# Nanobody mutations against a Bacteroidales ATP-binding cassette domain-containing protein

Target sequence: MVSIKDLSYFYQSREGITQAIEGLTCSVADGEVLGLVGASGSGKSTLLHILSGILQDYKGEVLINGESPNPKHHSIALVPQHFGLLPWKSVRENILLPQAFGKACPRASKLPEIVAQLEVGHLLKRYPSQLSGGQKQRVALARAFVQSPDLLLMDEPFSALDIETAEKGRASFRSFQKELGVTTILVSHNPQEIETLTDRVQRMP

Starting nanobody, numbered sequentially rather than by an antibody scheme: QVQLQESGGGLVQAGGSLRLSCAASGSAVSKNIITWYRQAPGKQREWVATMPSKGKLPYASSVEGRFTLSRDNAKNTVYLQMNSLKPEDTAVYYCNLILRLFFYWGQGTQVTVSS

Modelled complex:
């Protein structure tokens, strides 16, 4: 369960203070997919950084399973907009990258099943430069799902894909999310994605 | 907040050398992956070299043997020493910090290698 109460965040710059988040209150139930919407610059990316434990100097309360975001205690997986694959690592190494960072991957023993379902099993020895955008996206999903995370963060995960490829990625996400019951925050500006993939919608204040 | 600033670019003759700097604030370079990319006019951004938090330092084959990474933890800075420069090394060079799969980019520094 994610609980956010009166969350505010300010960036400091030479030009002064910019308020990136203006008193956000919301929650995400276990296994729920929350759609996060709002104008560019409304603090969506800032919220993802706070939930990942990167930004800590916020006002208000943020709890993941009753504790402030703590990367040593929480398993937080990210599917970033441009997939976040390391170009000098193979597909297999990218999927298992959280292990290289010292994170537990309790579903790594199911890697053959995960990559077969995501149709990337034949690509394990290839490198990101040899993949289509859709294949890169499915590798990023595999990386998230080997972790069995407490919280999955998805930042515009389908926006760089053509229509048919994006639909396949969305179907794959929905199937895995239902199977694992993973608590998810999906950032998207696409109304169809919000309508079809999310259980609730939170607009940034 | 994490911020990166590249410097050290400029105009140099083929065969010359330049040293690029990537100064970080808001996160330690010693605990993160620092990566150099470059983008030539009309081309896609390409990977050049990576300073991982530990382990081997991978380089793209096009620069291996000519480019060398180093790190100064006290200045929170990663350096790219570029030797034996060629006209095809002409590009805007970007440094990037990777923290929990969030990518932070600098503004870039122009390197121009004249024949």
């Amino acid at each position: 369960m994610v609980s956010i109460k009166d969350l505010s965040y300010f960036y400091q710059s030479r030009e002064g203070i910019t308020q990136a988040i203006e008193g956000l209150t919301c929650s995400v139930a276990d296994g729920e997919v929350l759609g996060l919407v709002g104008a560019s610059g409304s603090g969506k990316s800032t919220l993802l950084h706070i939930l990942s434990g990167i930004l800590q100097d916020y006002k208000g309360e943020v709890l993941i399973n009753g504790e402030s975001p703590n990367p040593k205690h929480h398993s937080i997986a990210l599917v970033p907009q441009h997939f976040g694959l390391l170009p000098w690592k193979s597909v297999r190494e990218n999927i298992l990258l959280p292990q290289a960072f010292g994170k537990a991957c309790p579903r790594a023993s199911k890697l053959p099943e995960i990559v077969a379902q995501l149709e990337v099993g034949h690509l394990l020895k290839r490198y990101p430069s040899q993949l289509s955008g859709g294949q890169k996206q499915r590798v990023a999903l595999a990386r998230a799902f080997v972790q069995s995370p407490d919280l999955l963060l998805m930042d515009e995960p389908f926006s760089a894909l053509d229509i048919e490829t994006a639909e396949k990625g969305r179907a794959s996400f929905r199937s895995f999310q239902k199977e694992l019951g993973v608590t998810t925050i999906l950032v998207s500006h696409n109304p169809q994605e919000i309508e079809t993939l999310t259980d609730r919608v939170q607009r940034m204040p | 907040q994490v911020q990166l600033q590249e410097s050290g670019g400029g105009l140099v003759q083929a065969g010359g050398s330049l040293r690029l700097s990537c100064a970080a604030s808001g996160s330690a370079v010693s605990k993160n992956i620092i990566t150099w990319y470059r983008q030539a006019p009309g081309k896609q951004r390409e990977w050049v070299a990576t300073m991982p938090s530990k382990g081997k330092l991978p380089y793209a084959s096009s620069v291996e043997g000519r480019f060398t990474l180093s790190r100064d933890n006290a200045k929170n800075t990663v350096y790219l020493q570029m030797n034996s420069l060629k006209p095809e090394d002409t590009a805007v060079y970007y440094c990037n910090l990777i923290l929990r799969l969030f990518f932070y980019w600098g503004q870039g520094t122009q390197v121009t290698v004249s024949s």

All structures and outcomes here are computed, and none comes from an experiment.

## CDR3 and the target's Ile54 loop

Round 1 tests Arg100→Gln in the binder's CDR3. The arginine hydrogen-bonds to the backbone of target Ser52 and Gly53 and lies against Ile54 and Pro71. According to the prediction, the variant binds about as well as the starting design, which remains the baseline. Glutamine keeps only the Ile54 contact, while binder Leu101 gains target Phe101. The lost hydrogen bonds appear dispensable.

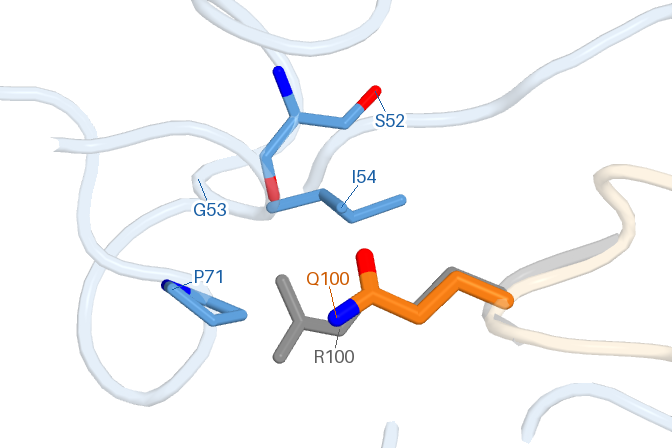
Arg100→Gln beside target Ser52, Gly53, Ile54 and Pro71, with the old side chain gray, the new one orange and target residues blue. Throughout, dashed lines are the polar contacts of just the one model drawn; a bond that most other predictions lack is treated as absent in the text.

Round 2 combines Ser53→Pro + Pro58→Leu + Arg100→Gln. In CDR2, Ser53 has no steady target contact and Pro58 touches target Trp88; Arg100 sits as before. For predicted binding, the combination is beneficial and becomes the baseline. Pro53 stays off the target, Leu58 meets Trp88, Gln100 touches Ile54, and binder framework Tyr37 gains target Pro87. Since Arg100→Gln alone is neutral, the CDR2 changes probably matter, though their shares are unresolved.

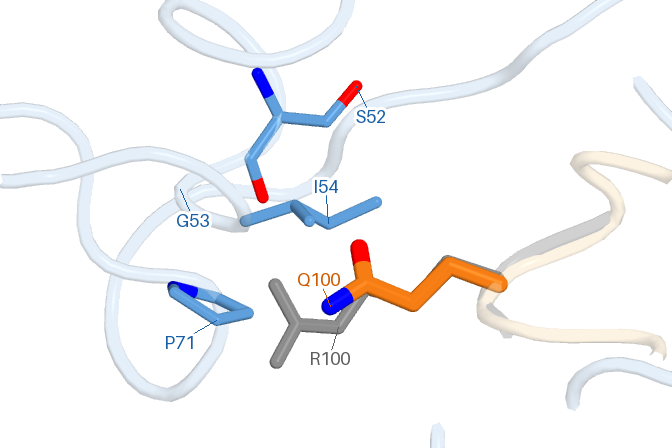
Arg100→Gln with target Ser52, Gly53, Ile54 and Pro71.

## Around target Trp88 and His49

Round 3 tries Thr35→Ser + Thr50→Ile + Tyr104→His. The threonines, in CDR1 and CDR2, rest against target Trp88, while CDR3 Tyr104 touches and hydrogen-bonds to target His49. The set is a predicted loss for binding and is dropped. Ser35 only grazes Trp88, Ile50 still meets it, and His104 keeps the hydrogen bond without the packing. Thinner packing may explain the loss, but no single mutation can be blamed.

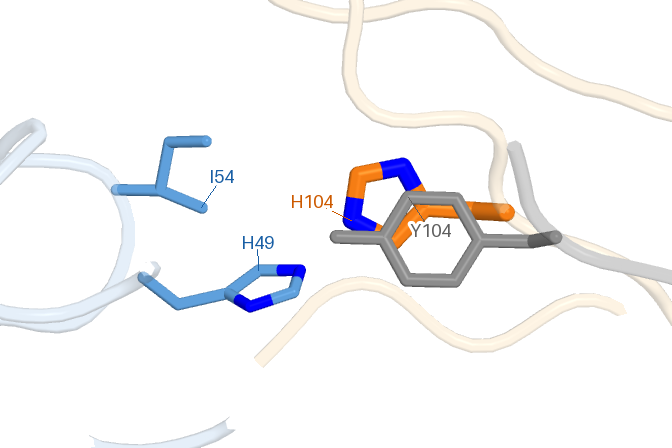
Tyr104→His near target His49 and Ile54.

Round 4 makes Thr50→Val, again at the Trp88 contact. The prediction flags a possible affinity gain, and Val50 joins the baseline. Valine touches the same target residue. It has nearly threonine's shape, with a methyl replacing the hydroxyl, which likely suits the largely nonpolar indole ring.

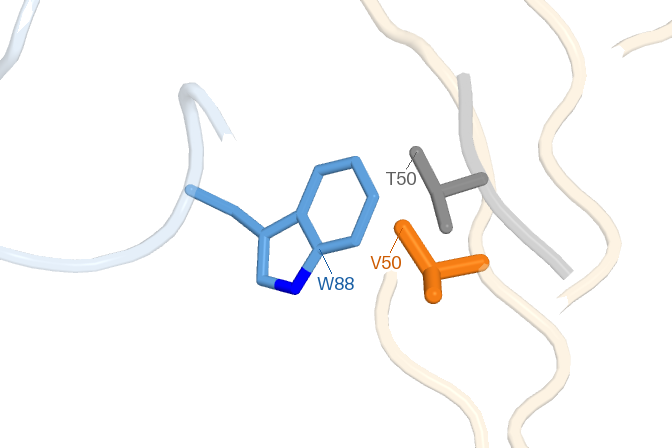
Thr50→Val beside target Trp88.

Round 5 changes the other threonine touching Trp88, with Thr35→Ala. This binder should bind more avidly than the baseline, and it is carried forward. Alanine still reaches Trp88, and binder Tyr37 and Ile98 now do too. A small nonpolar side chain seems to let the ring settle among its neighbors.

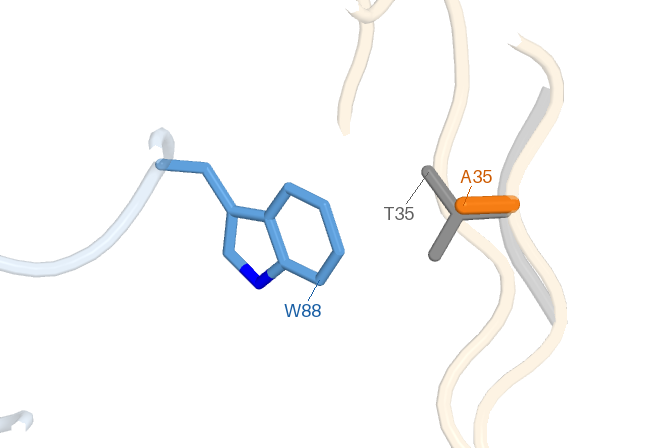
Thr35→Ala beside target Trp88.

Round 6 applies Val50→Thr where valine lies against Trp88. The reversion presumably makes the binder inferior to the baseline, so valine stays. Threonine touches Trp88, but binder Tyr37 and Ile98 lose it. The snugger fit evidently depends on Val50 as well as Ala35.

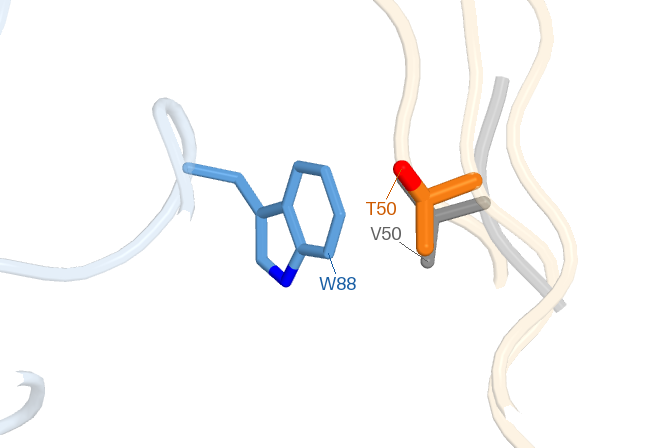
Val50→Thr beside target Trp88.

Round 7 tests Val50→Leu + Leu101→Ile + Tyr104→Phe, whose original residues contact target Trp88, Arg143 and His49, respectively. According to the prediction, the variant binds far worse than the baseline and is discarded. No reliable binding arrangement emerges, so contacts cannot explain the result. Phenylalanine lacks tyrosine's hydroxyl and the other mutations alter branching, but this round cannot separate their effects.

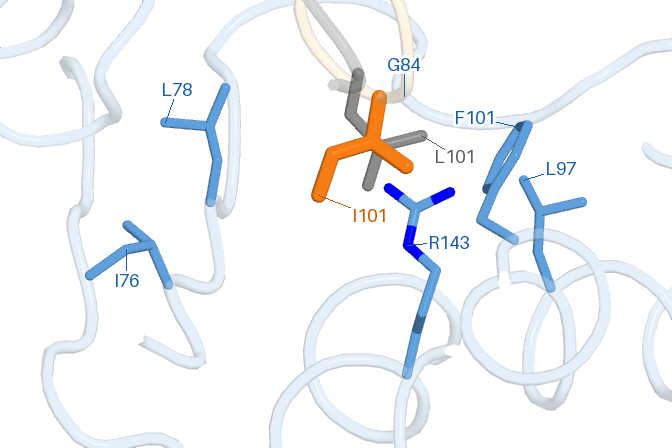
Leu101→Ile with target Ile76, Leu78, Gly84, Leu97, Phe101 and Arg143.

Round 8 tries Ala35→Ile, where alanine touches Trp88. For modelled binding, the mutation is strongly detrimental, and Ala35 stays. Isoleucine reaches Trp88, but binder Ile98 loses that contact and Tyr37 loses both Trp88 and Pro87. The extra bulk probably holds the target away from the surrounding side chains.

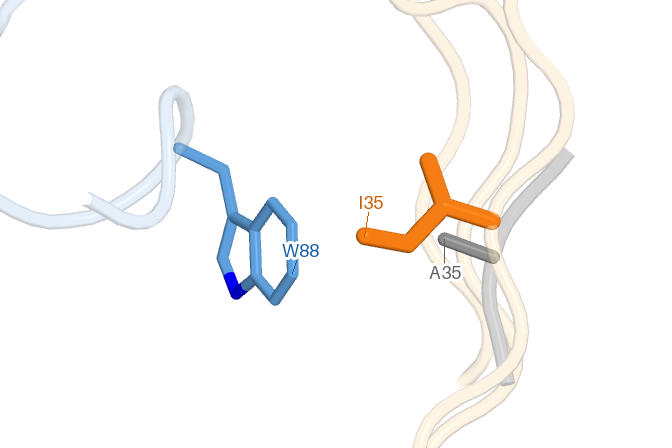
Ala35→Ile beside target Trp88.

## The aromatic end of CDR3

Round 9 makes Phe102→Leu. The phenylalanine nestles among target Leu48, His49, Ser52, Ile54 and Leu78. The mutation is a predicted loss for binding and is not kept. Leucine no longer reaches Leu48 or Ser52, and binder Tyr104 loses its hydrogen bond to His49. The ring likely fills this site better and helps position its neighbor.

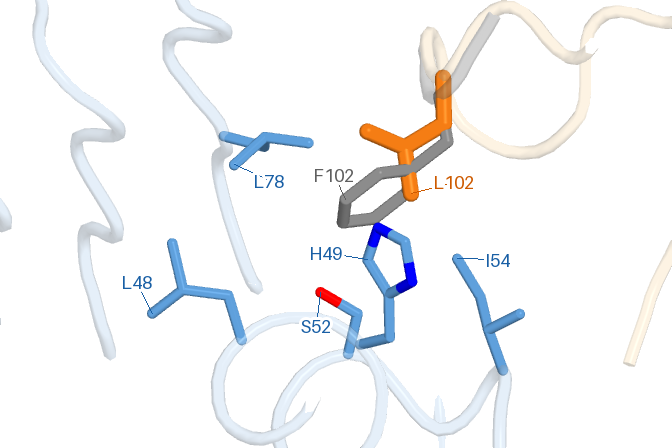
Phe102→Leu among target Leu48, His49, Ser52, Ile54 and Leu78.

Round 10 tests Tyr104→Ile at the residue that touches and hydrogen-bonds to target His49. The prediction flags a possible large affinity loss, so tyrosine stays. Isoleucine makes no lasting target contact; binder Ile33 also loses Trp88, although Ile98 gains target Leu86. Pairing with His49 seems to need tyrosine's reach, ring and polar tip, all of which isoleucine lacks.

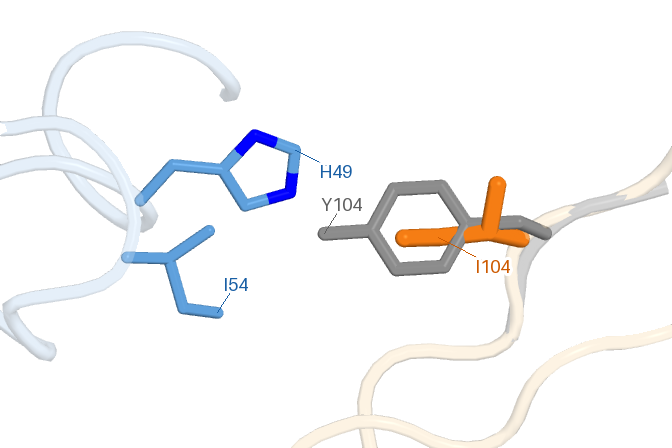
Tyr104→Ile near target His49 and Ile54.

## The CDR2 side of target Trp88

Round 11 applies Val50→Gly, removing a side chain that touches Trp88. This binder should bind much less avidly than the baseline and is set aside. Glycine has no steady hold on the target, and binder Tyr37 and Ile98 lose Trp88 as well. The mutation probably leaves a gap beside the ring and may loosen the binder's backbone.

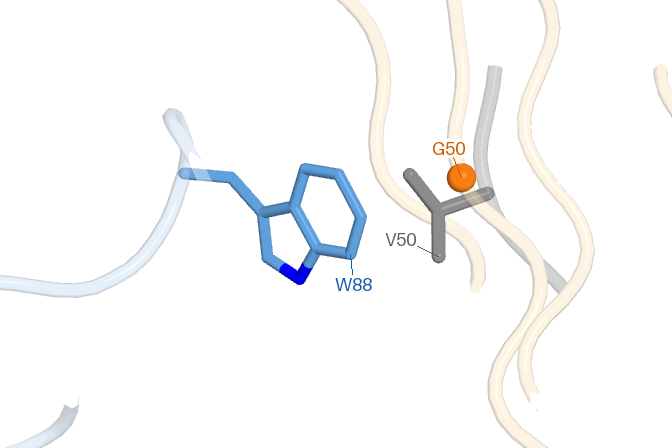
Val50→Gly beside target Trp88.

Round 12 combines Ile34→Met + Val50→Thr + Leu58→Pro. Ile34 in CDR1 makes no steady target contact, while the other two touch Trp88. The set presumably makes the binder inferior to the baseline, which stands. Met34 stays off the target, and Thr50 and Pro58 meet Trp88, but binder Ala35, Tyr37 and Ile98 lose it. Val50→Thr is already unfavorable alone, so the other mutations cannot be judged.

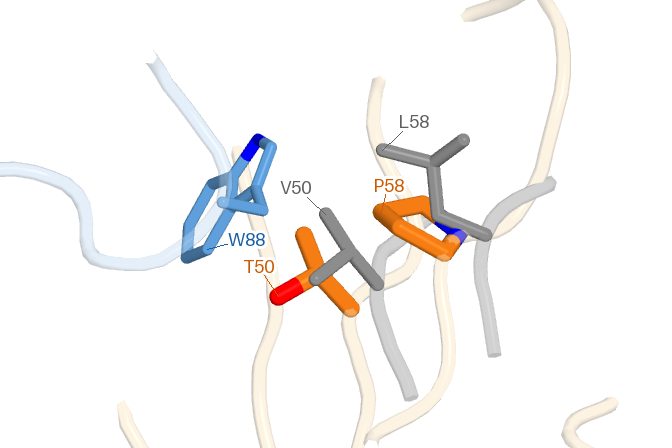
Val50→Thr + Leu58→Pro around target Trp88.

Round 13 tries Val50→Leu alone at the Trp88 contact. According to the prediction, the variant binds far worse than the baseline and is dropped. Again the complex cannot be placed with confidence. Leucine is longer and branches farther out, so crowding is a plausible cause. This mutation could account for round 7 by itself, leaving its partners there unjudged.

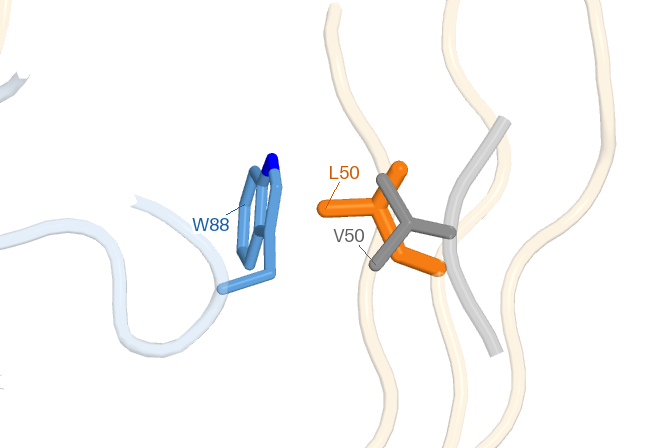
Val50→Leu beside target Trp88.

## CDR3 along target Ile54 and Arg143

Round 14 makes Gln100→Ile, where glutamine touches target Ile54. For predicted binding, the mutation is detrimental, and glutamine stays. Isoleucine keeps the same partner, so the contacts do not explain the loss. Long, flexible, polar side chains such as glutamine and arginine may suit this position better.

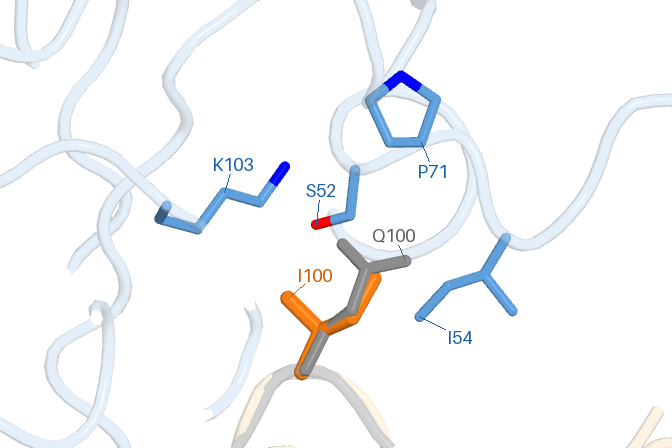
Gln100→Ile with target Ser52, Ile54, Pro71 and Lys103.

Round 15 tests Leu58→Met + Leu101→Gln + Phe102→Arg. The leucines touch target Trp88 and Arg143, respectively, and Phe102 occupies the site by Leu48 and Leu78. The combination is a computed loss for binding and is not adopted. Met58 and Gln101 keep their partners, and binder Ile98 gains target Leu86. Arg102 touches His49, Ile54 and Leu78 and hydrogen-bonds to Ser52 and the Leu48 backbone. Those bonds may not repay placing a charge in a largely nonpolar site, though any of the mutations could contribute.

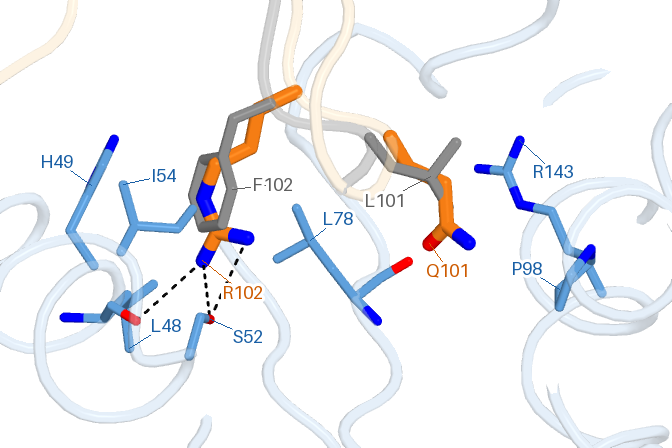
Phe102→Arg + Leu101→Gln with target Leu48, His49, Ser52, Ile54, Leu78 and Arg143.

Round 16 tries Leu99→Gln, where leucine rests against target Ile54. The prediction flags a possible no-op for affinity, and the baseline keeps leucine. Glutamine also touches Ile54, suggesting that this contact tolerates a polar side chain of similar size.

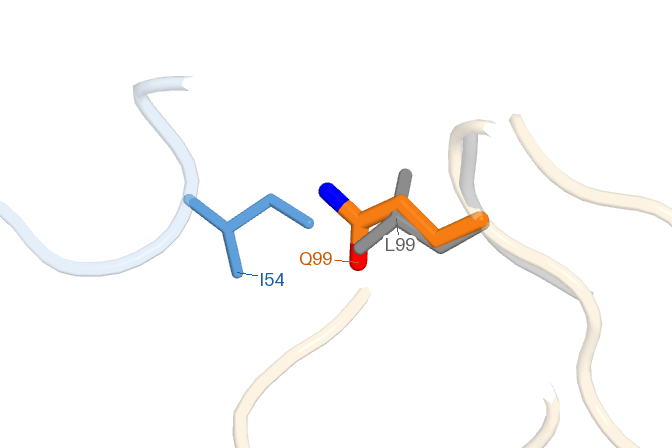
Leu99→Gln beside target Ile54.

## What the target wants from a binder

The best design carries Thr35→Ala + Thr50→Val + Ser53→Pro + Pro58→Leu + Arg100→Gln. It is predicted to bind far better than the start, with a confidently modelled interface.

Final sequence: QVQLQESGGGLVQAGGSLRLSCAASGSAVSKNIIAWYRQAPGKQREWVAVMPPKGKLLYASSVEGRFTLSRDNAKNTVYLQMNSLKPEDTAVYYCNLILQLFFYWGQGTQVTVSS

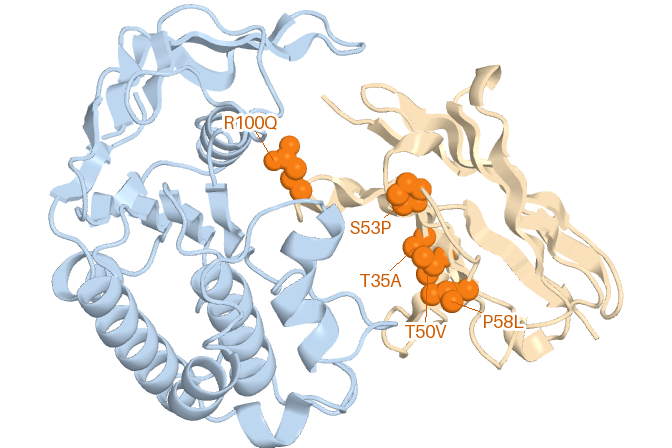
The final complex, with the target pale blue, the binder pale orange and side chains that differ from the start as orange spheres.

The predictions favor a closely fitted, mostly nonpolar cradle for target Trp88, formed by binder Ile33, Ala35, Tyr37, Trp47, Val50, Leu58 and Ile98. Position 35 does best with small alanine and poorly with bulky isoleucine. Position 50 prefers valine: threonine appears too polar, glycine too small and leucine too long.

In CDR3, they favor aromatic Phe102 in the site bounded by target Leu48, His49, Ser52, Ile54 and Leu78, with Tyr104 touching and hydrogen-bonding to His49. The aliphatic replacements tried at these positions are best avoided. Position 99 accepts leucine or glutamine, and position 100 accepts arginine or glutamine but disfavors isoleucine. Overall, the predictions reward side chains that fit their site, and extra hydrophobicity or hydrogen bonding alone brings no dependable gain.